Fitting a nanobody to a VOC domain-containing protein

The site on this VOC domain-containing protein from Allobranchiibius posed a mixed chemical problem. Its strands placed acidic side chains among aromatic rings, and the surrounding loops added histidines, prolines and more acids. A binder, here a 116-residue nanobody, could answer that surface with charge, hydrogen bonds or nonpolar packing. Every structure and binding outcome below came from computation, and none from measurement.

Target sequence: MTQNTEPHAIQGAPSYIELGVEDADRARAFYGALFGWRMNGAAGPGQASTGGLNIGIHDHDPSSLLEVFFTVHDLDSAIAKVAELGGRIVGDIHAESAEFGRWVECDDDQGVRFGLRQPAG

Starting nanobody sequence: QVQLQESGGGLVQAGGSLRLSCAASGNVSNIHEMGWYRQAPGKEREFVAGITDRGTLYADSVKGRFTISRDNAKNTVYLQMNSLKPEDTAVYYCAAQLRVLGRDYWGQGTQVTVSS

Folding the sequences together gives this model.
């Protein structure tokens, strides 16, 4: 029996990070030099992979935030639990892609923004 | 599937003002950022202004003259362009940037022409 033990498939594990920056080319340079990230494309917004966890970089984004998306095995149950624990859903639940799955943004009970995703399959 | 419809372009004298509008429809809940880009003849498309629920950002060339705003009830963003200069002449495109794996969606563009 084969078990999936990849960190991004574990309930509650971070599995995607979105970085909103004013200048994606500067972010590419900074994180490329610091961490050796390899970005798709030549310039501007894009994605880096760090061994199973993708980093999405948005350009011209005044948020200046890192937003972490955590894996859950059952998004509907997780959403109900967020509300029970004093958090809230931000916006709508979004349809899956084959790669990302169903997802939603949340605020915890102190207003910290994070994402939940239920991978497809 | 997000559809963007621009309006408000036209011909204006230098020093004048125009207000562009961009109405978004379709699956608008995915939209993280809406904004404006422009492309002058023979030049690359350039960022003008962007807005998210956390703030606004402007290209240096338009700061103090252009203002982006949003009416969430109408899913519409506006670009108020004051003190227009001939170098502001371009096709102005509304754009929407989606969260996660999203692609940018673009309007068809609206021409702004600033005469001296």
């Amino acid at each position: 029996m084969t078990q999936n033990t990849e960190p991004h498939a574990i309930q509650g594990a971070p599995s995607y990070i979105e970085l909103g920056v004013e200048d994606a080319d500067r972010a590419r340079a900074f994180y490329g030099a610091l961490f050796g990230w390899r970005m798709n494309g030549a310039a501007g917004p894009g994605q880096a992979s760090t061994g199973g966890l993708n980093i999405g970089i948005h350009d011209h984004d005044p948020s200046s935030l890192l937003e972490v998306f955590f894996t859950v095995h059952d998004l509907d149950s997780a959403i109900a639990k967020v509300a029970e624990l004093g958090g809230r859903i931000v916006g709508d639940i979004h349809a899956e892609s084959a790669e990302f799955g169903r997802w939603v943004e949340c605020d915890d009970d102190q207003g910290v923004r994070f994402g939940l995703r239920q991978p497809a399959g | 599937q997000v559809q963007l419809q621009e309006s408000g372009g036209g011909l204006v004298q230098a020093g004048g003002s125009l207000r562009l509008s961009c109405a978004a429809s379709g699956n608008v809940s995915n939209i993280h950022e809406m904004g404006w880009y422009r492309q002058a003849p023979g030049k690359e498309r350039e960022f003008v202004a962007g807005i998210t629920d956390r703030g606004t950002l402007y290209a240096d060339s338009v700061k103090g003259r252009f203002t982006i705003s949003r009416d969430n009830a109408k899913n519409t963003v506006y670009l108020q362009m004051n003190s227009l200069k001939p170098e502001d002449t371009a096709v102005y495109y509304c754009a929407a940037q989606l969260r996660v794996l999203g692609r940018d969606y673009w309007g068809q563009g609206t021409q702004v022409t600033v005469s001296s």

Residues were numbered sequentially along each chain, without an antibody numbering scheme. In the starting model, the nanobody's CDR3 loop lay against the target's strands, while CDR1, CDR2 and two framework aromatics met the target's stretch from His58 to Ser63. Each mutant was built on the best design so far, the incumbent, and compared with it.

The first mutant combined R99M and L101W in CDR3, and the takeaway was that predicted binding improved. The nanobody's Arg99 had formed salt bridges with target Glu18, Glu67 and Glu105. Met99 gave these up and packed against target Glu18, Phe69, Trp103 and Glu105. Leu101 had only grazed the surface, whereas Trp101 lay against target Tyr16, Gln47, Glu99 and Phe100 and made a backbone hydrogen bond to Tyr16. Broader packing may have outweighed the lost salt bridges, though this comparison could not divide the credit. Both mutations were carried forward.

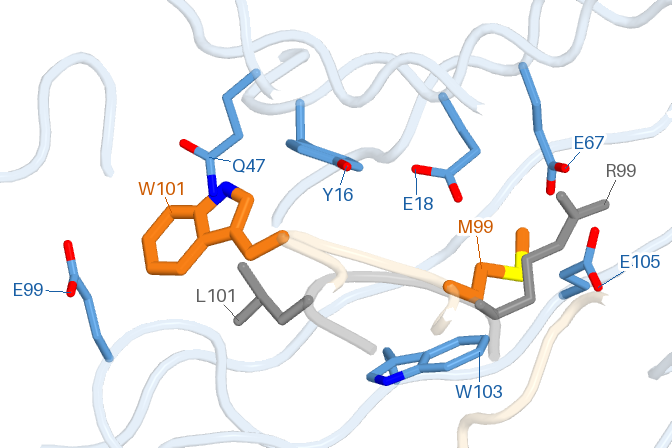
R99M and L101W, with old side chains in gray, new ones in orange and target residues, including Tyr16, Glu18, Glu67 and Trp103, in blue. Throughout, dashed lines are the polar contacts of just the one model drawn; the text counts only contacts that most of the models share.

For V100I, also in CDR3, predicted binding was higher. The nanobody's Val100 had sat among target Phe69, Phe100 and Trp103, with its backbone hydrogen-bonded to Glu18. Ile100 preserved all of this and also reached target Tyr16. One extra carbon probably filled the aromatic pocket more completely, and the mutant became the incumbent.

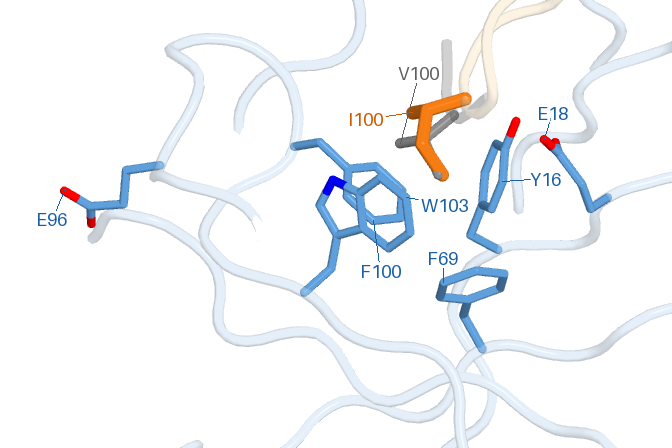
V100I with target Tyr16, Glu18, Phe69, Phe100 and Trp103.

The variant pairing Q97E with W101F in CDR3 showed much poorer binding in the model. Glu97 retained the glutamine's hydrogen bond to the backbone of target Asp59 and added one to His58, but put a negative charge near that aspartate. Phe101 lost the tryptophan's contacts, including the bond to target Tyr16, and rested on target Glu96 instead. Either change could have been costly, and the pair was discarded.

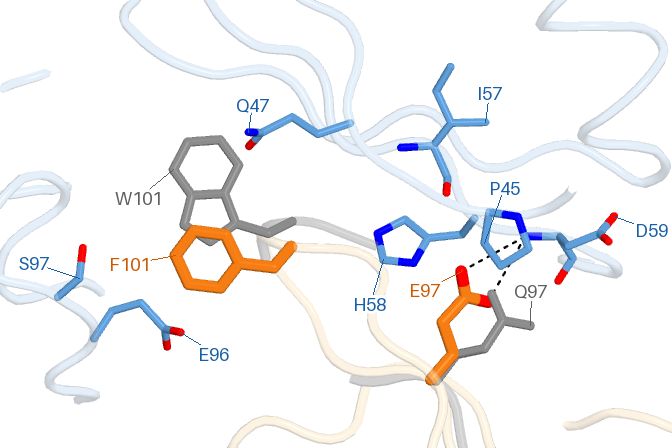
Q97E and W101F with target Pro45, Gln47, His58, Asp59 and Glu96.

Carrying D104R in CDR3, the nanobody was predicted to attach less firmly. Asp104 had scarcely met target Pro45, while Arg104 packed against it and formed a salt bridge with target Asp59. In CDR1, however, Asn30 and His32 lost their hydrogen bonds to target His94 and Asp61. The new contacts apparently did not repay that rearrangement, so Asp104 stayed.

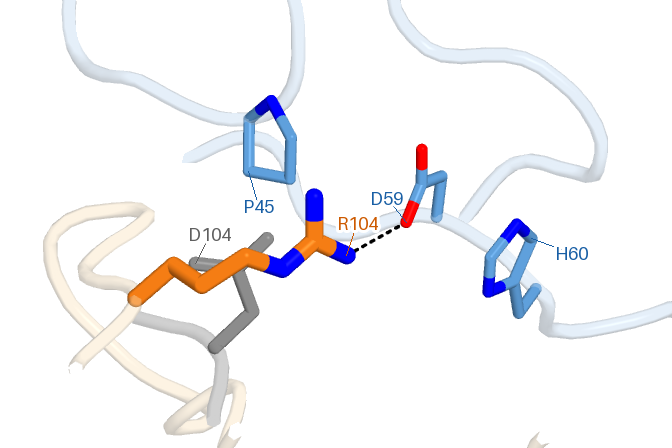
D104R with target Pro45, Asp59 and His60.

For Q97E alone, the takeaway was that computed binding deteriorated. Glu97 again held the backbone of target Asp59, hydrogen-bonded to His58 and touched Pro45, although it no longer packed on Asp59 as the glutamine had. A plausible cost was removing water from a carboxylate so near an acidic loop. The incumbent kept Gln97.

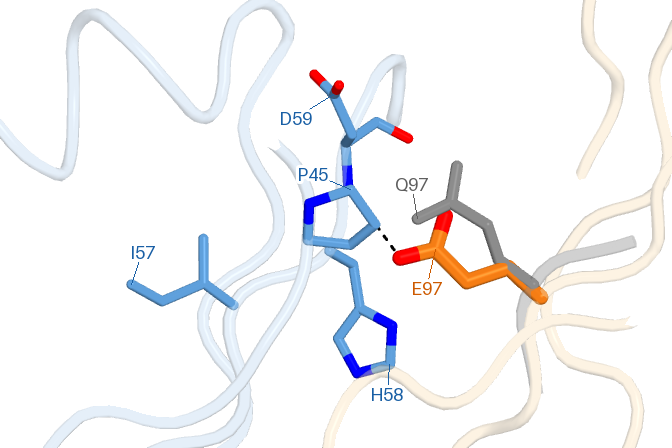
Q97E with target Pro45, His58 and Asp59.

For W101F alone, modelled binding was lower. This time Phe101 kept the backbone bond to target Tyr16 and the same packing partners as the tryptophan: Tyr16, Gln47, Asn54, Glu99 and Phe100. The contacts therefore did not explain the decline, though the smaller ring may have covered less surface. Trp101 was retained.

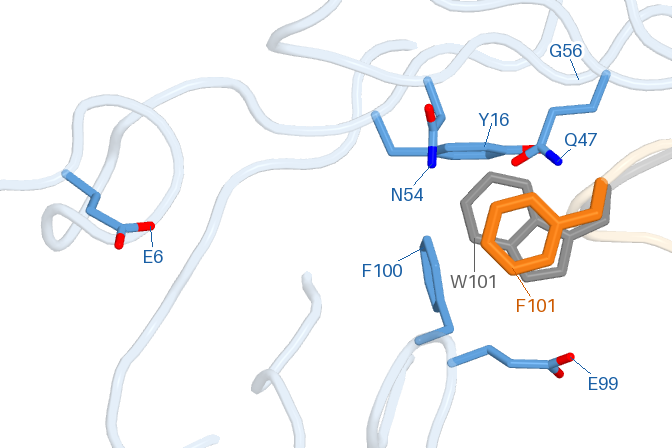
W101F with target Tyr16, Gln47, Asn54, Glu99 and Phe100.

The variant with R54Y in CDR2 and G102N in CDR3 showed poorer predicted binding. Tyr54 replaced a like-charge approach to target Arg113 with a hydrogen bond and added packing on target Leu65. Where Gly102 had made little contact, Asn102 hydrogen-bonded to target His58 and the backbone of Ile57. Meanwhile the nanobody's Gln97 lost its packing on target His58 and Asp59, perhaps because the asparagine competed for that space. Neither mutation could be blamed individually, and neither was kept.

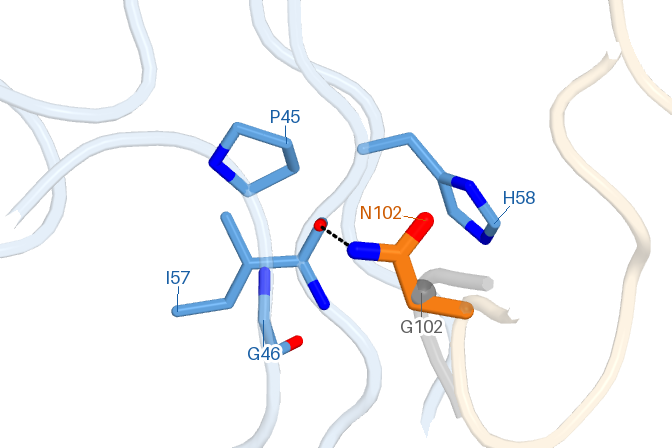
G102N with target Pro45, Gly46, Ile57 and His58.

Carrying E33Y in CDR1, the nanobody was expected to attach more firmly. Glu33 had sat close to the like charge of target Asp61, whereas the neutral Tyr33 packed against target His60. Framework Tyr37 gained a hydrogen bond to the same histidine, Gly102 formed a backbone-to-backbone bond with target Gly46, and Asp104 settled against target Pro45. Trading repulsion for ring packing probably helped the wider interface seat itself. This mutant became the incumbent.

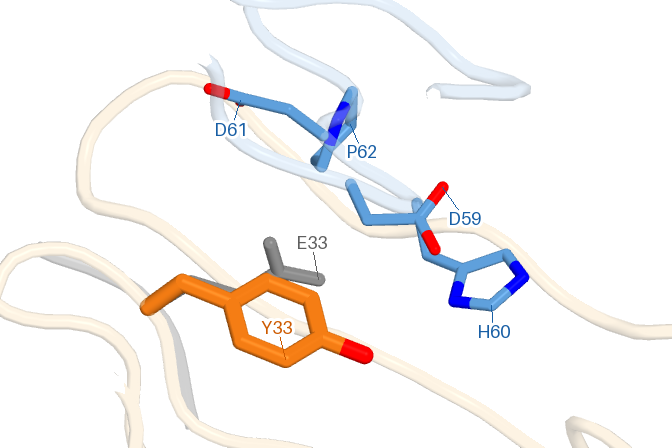
E33Y with target Asp59, His60, Asp61 and Pro62.

With W101M, the takeaway was a deterioration in predicted binding. Met101 kept the backbone bond to target Tyr16 but packed only on Gln47, giving up Tyr16, Asn54 and Phe100. The nanobody also lost the Gly102 bond to target Gly46, along with a hydrogen bond from Asn30 and a salt bridge from Arg103, both to target Glu96. A slender chain seemed unable to replace the broad indole, and the mutant was dropped.

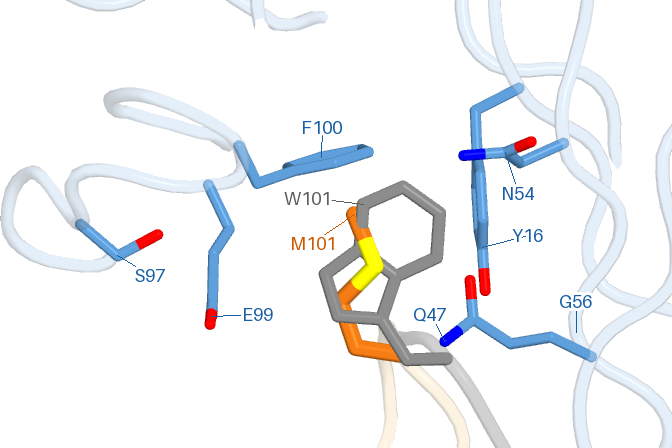
W101M with target Tyr16, Gln47, Asn54 and Phe100.

For Q97H, computed binding was far lower. Gln97 had packed on target Pro45, His58 and Asp59 while bonding to the Asp59 backbone, but His97 only brushed the latter two. The CDR3 contacts from Gly102, Arg103 and Asp104 to target Gly46, Glu96 and Pro45 also disappeared. The rigid ring probably could not place a hydrogen-bond donor where the flexible amide had, and Gln97 stayed.

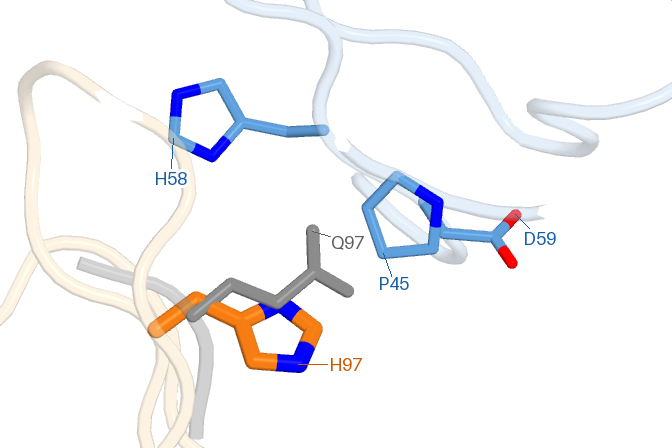
Q97H with target Pro45, His58 and Asp59.

The T52N variant, altered in CDR2, showed essentially unchanged binding in the model. Like the threonine, Asn52 packed on target Pro62 and hydrogen-bonded to Ser63, and it added a bond to Asp61. The nanobody's Tyr33 gained contact with target Pro62 while Leu57 lost it, and Asn30 lost its bond to target Glu96. Gains and losses appeared to cancel, leaving the incumbent in place with Thr52.

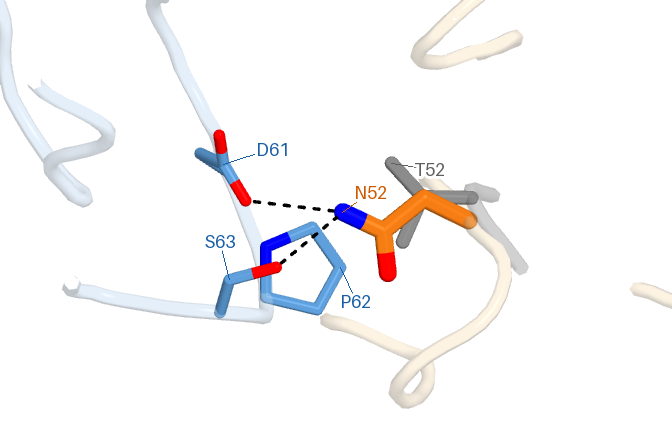
T52N with target Asp61, Pro62 and Ser63.

Carrying Q97E, now alongside Tyr33, the nanobody was predicted to attach much less firmly. Glu97 bonded to target His58 and the Asp59 backbone, but packed only on Pro45. The nanobody's Thr52, Leu57 and Gly102 lost their contacts with target Ser63, Pro62 and Gly46. An extra hydrogen bond again seemed insufficient to offset the negative charge, and the mutant was rejected.

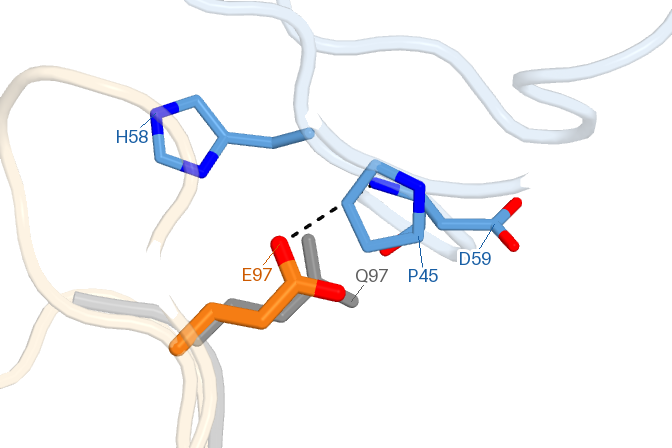
Q97E with target Pro45, His58 and Asp59.

For Q97N, the takeaway was that modelled binding deteriorated sharply. Asn97 offered the same neutral amide on a chain one carbon shorter. It hydrogen-bonded to target His58 but lost the Asp59 backbone bond and the glutamine's packing, and the same CDR3 contacts vanished as with histidine. Reach apparently mattered as well as charge, so Gln97 remained.

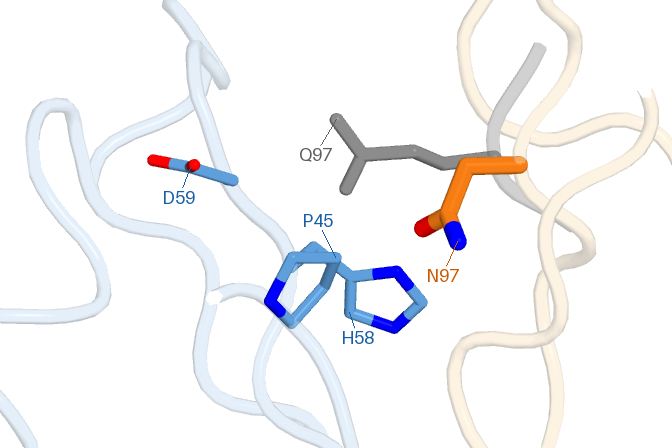
Q97N with target Pro45, His58 and Asp59.

For W101K, predicted binding was lower. Lys101 lost the tryptophan's packing and its backbone bond to target Tyr16, and made only glancing contact with target Tyr16, Gly46, Gln47 and Glu96. The nanobody's Arg103 also lost its salt bridge to Glu96. This patch seemed to value a large ring over a positive charge, and Trp101 was kept.

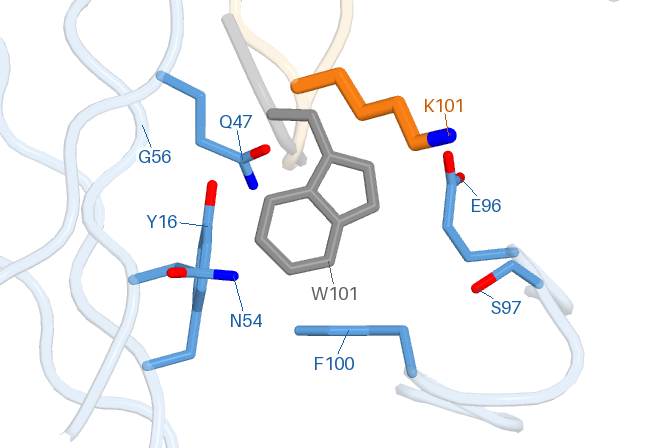
W101K with target Tyr16, Gln47, Glu96 and Phe100.

The M99R variant, which restored the starting residue, showed poorer computed binding. Arg99 formed salt bridges with target Glu67 and Glu105 but retained only Trp103 among the methionine's packing partners. The nanobody's Thr52, Leu57 and Arg103 also lost contacts with target Ser63, Pro62 and Glu96. This isolated a preference for methionine, perhaps because burying a charge cost more than the salt bridges returned. Met99 stayed.

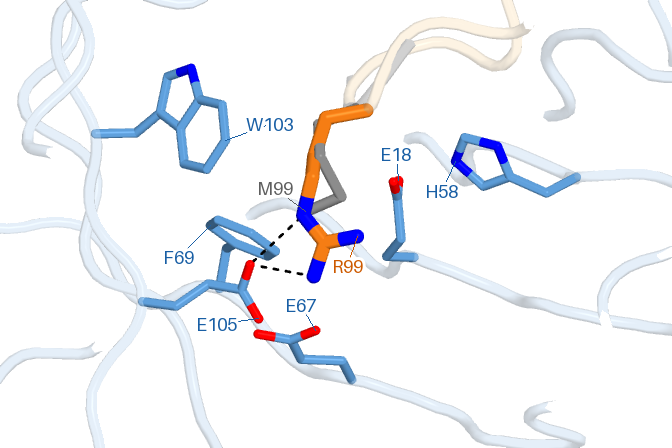
M99R with target Glu18, Glu67, Phe69, Trp103 and Glu105.

Carrying T52G, the nanobody was expected to attach far less firmly. Without a side chain, Gly52 made no bond to target Ser63 and hardly touched Pro62. Since threonine and asparagine had both supplied those contacts, their loss was a likely cause, possibly compounded by a more flexible CDR2. The mutant was set aside.

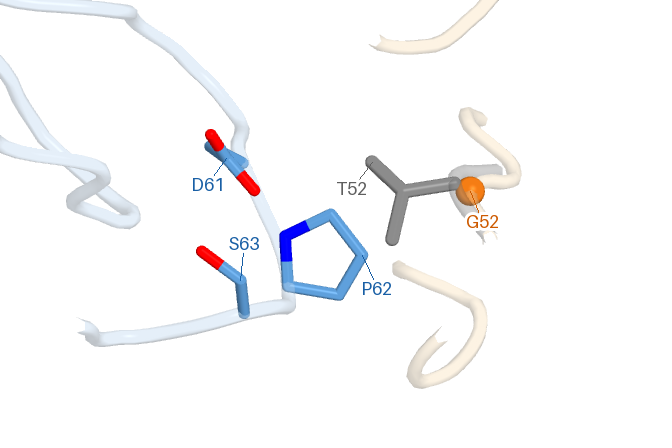
T52G with target Asp61, Pro62 and Ser63.

For T52N together with Q97E, the takeaway was a large deterioration in predicted binding. Asn52 packed on target Pro62 and bonded to Asp61, but no longer to Ser63. Glu97 matched the glutamine's contacts and added the bond to target His58, while Asn30 and Arg103 both lost their hold on target Glu96. The single mutants pointed to Q97E as the main liability, since it had been costly alone and T52N had been neutral. The incumbent stood.

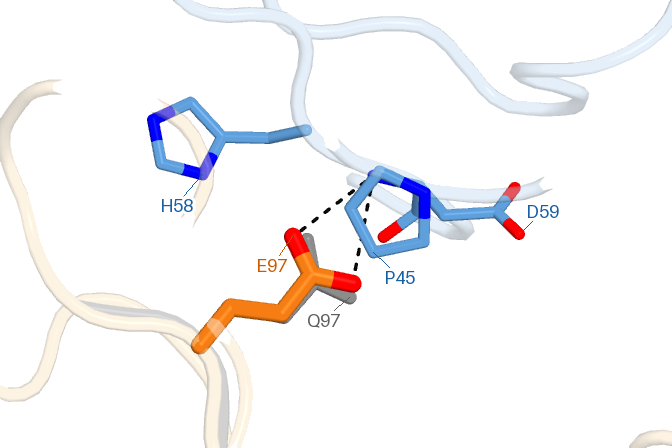
Q97E with target Pro45, His58 and Asp59.

The best design overall carried E33Y, R99M, V100I and L101W. It was predicted to bind far better than the starting nanobody, and its interface was modelled with confidence.

Final nanobody sequence: QVQLQESGGGLVQAGGSLRLSCAASGNVSNIHYMGWYRQAPGKEREFVAGITDRGTLYADSVKGRFTISRDNAKNTVYLQMNSLKPEDTAVYYCAAQLMIWGRDYWGQGTQVTVSS

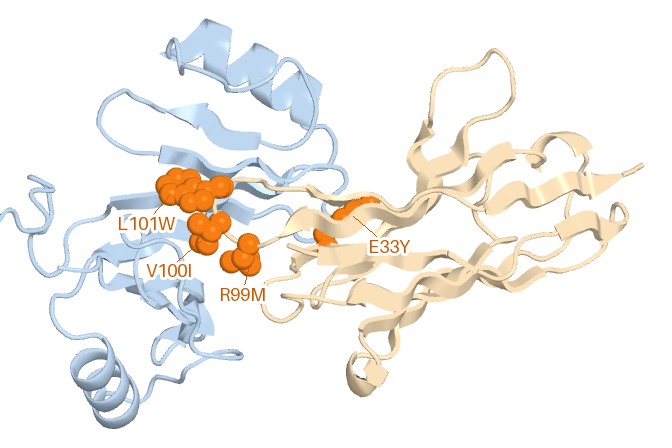
The whole final complex, with the target in pale blue, the nanobody in pale orange and the side chains that differ from the start as orange spheres.

The predictions favored a largely nonpolar CDR3 core: methionine at binder position 99 against target Phe69 and Trp103, isoleucine at 100 in the aromatic pocket, and tryptophan at 101 across target Tyr16, Gln47, Asn54 and Phe100. Binder position 97 needed the length and neutral amide of glutamine beside target His58 and Asp59. Tyrosine at binder position 33 joined framework Tyr37 and Phe47 around target His60, and position 52 suited a small polar side chain, threonine or asparagine, against target Pro62 and Ser63.

The predictions disfavored glutamate at binder positions 33 and 97, histidine or asparagine at 97, glycine at 52, and phenylalanine, methionine or lysine at 101. They also argued against arginine at 99 or 104, even though it formed salt bridges at both. Despite the target's many acids, the models preferred close-fitting neutral side chains at these positions.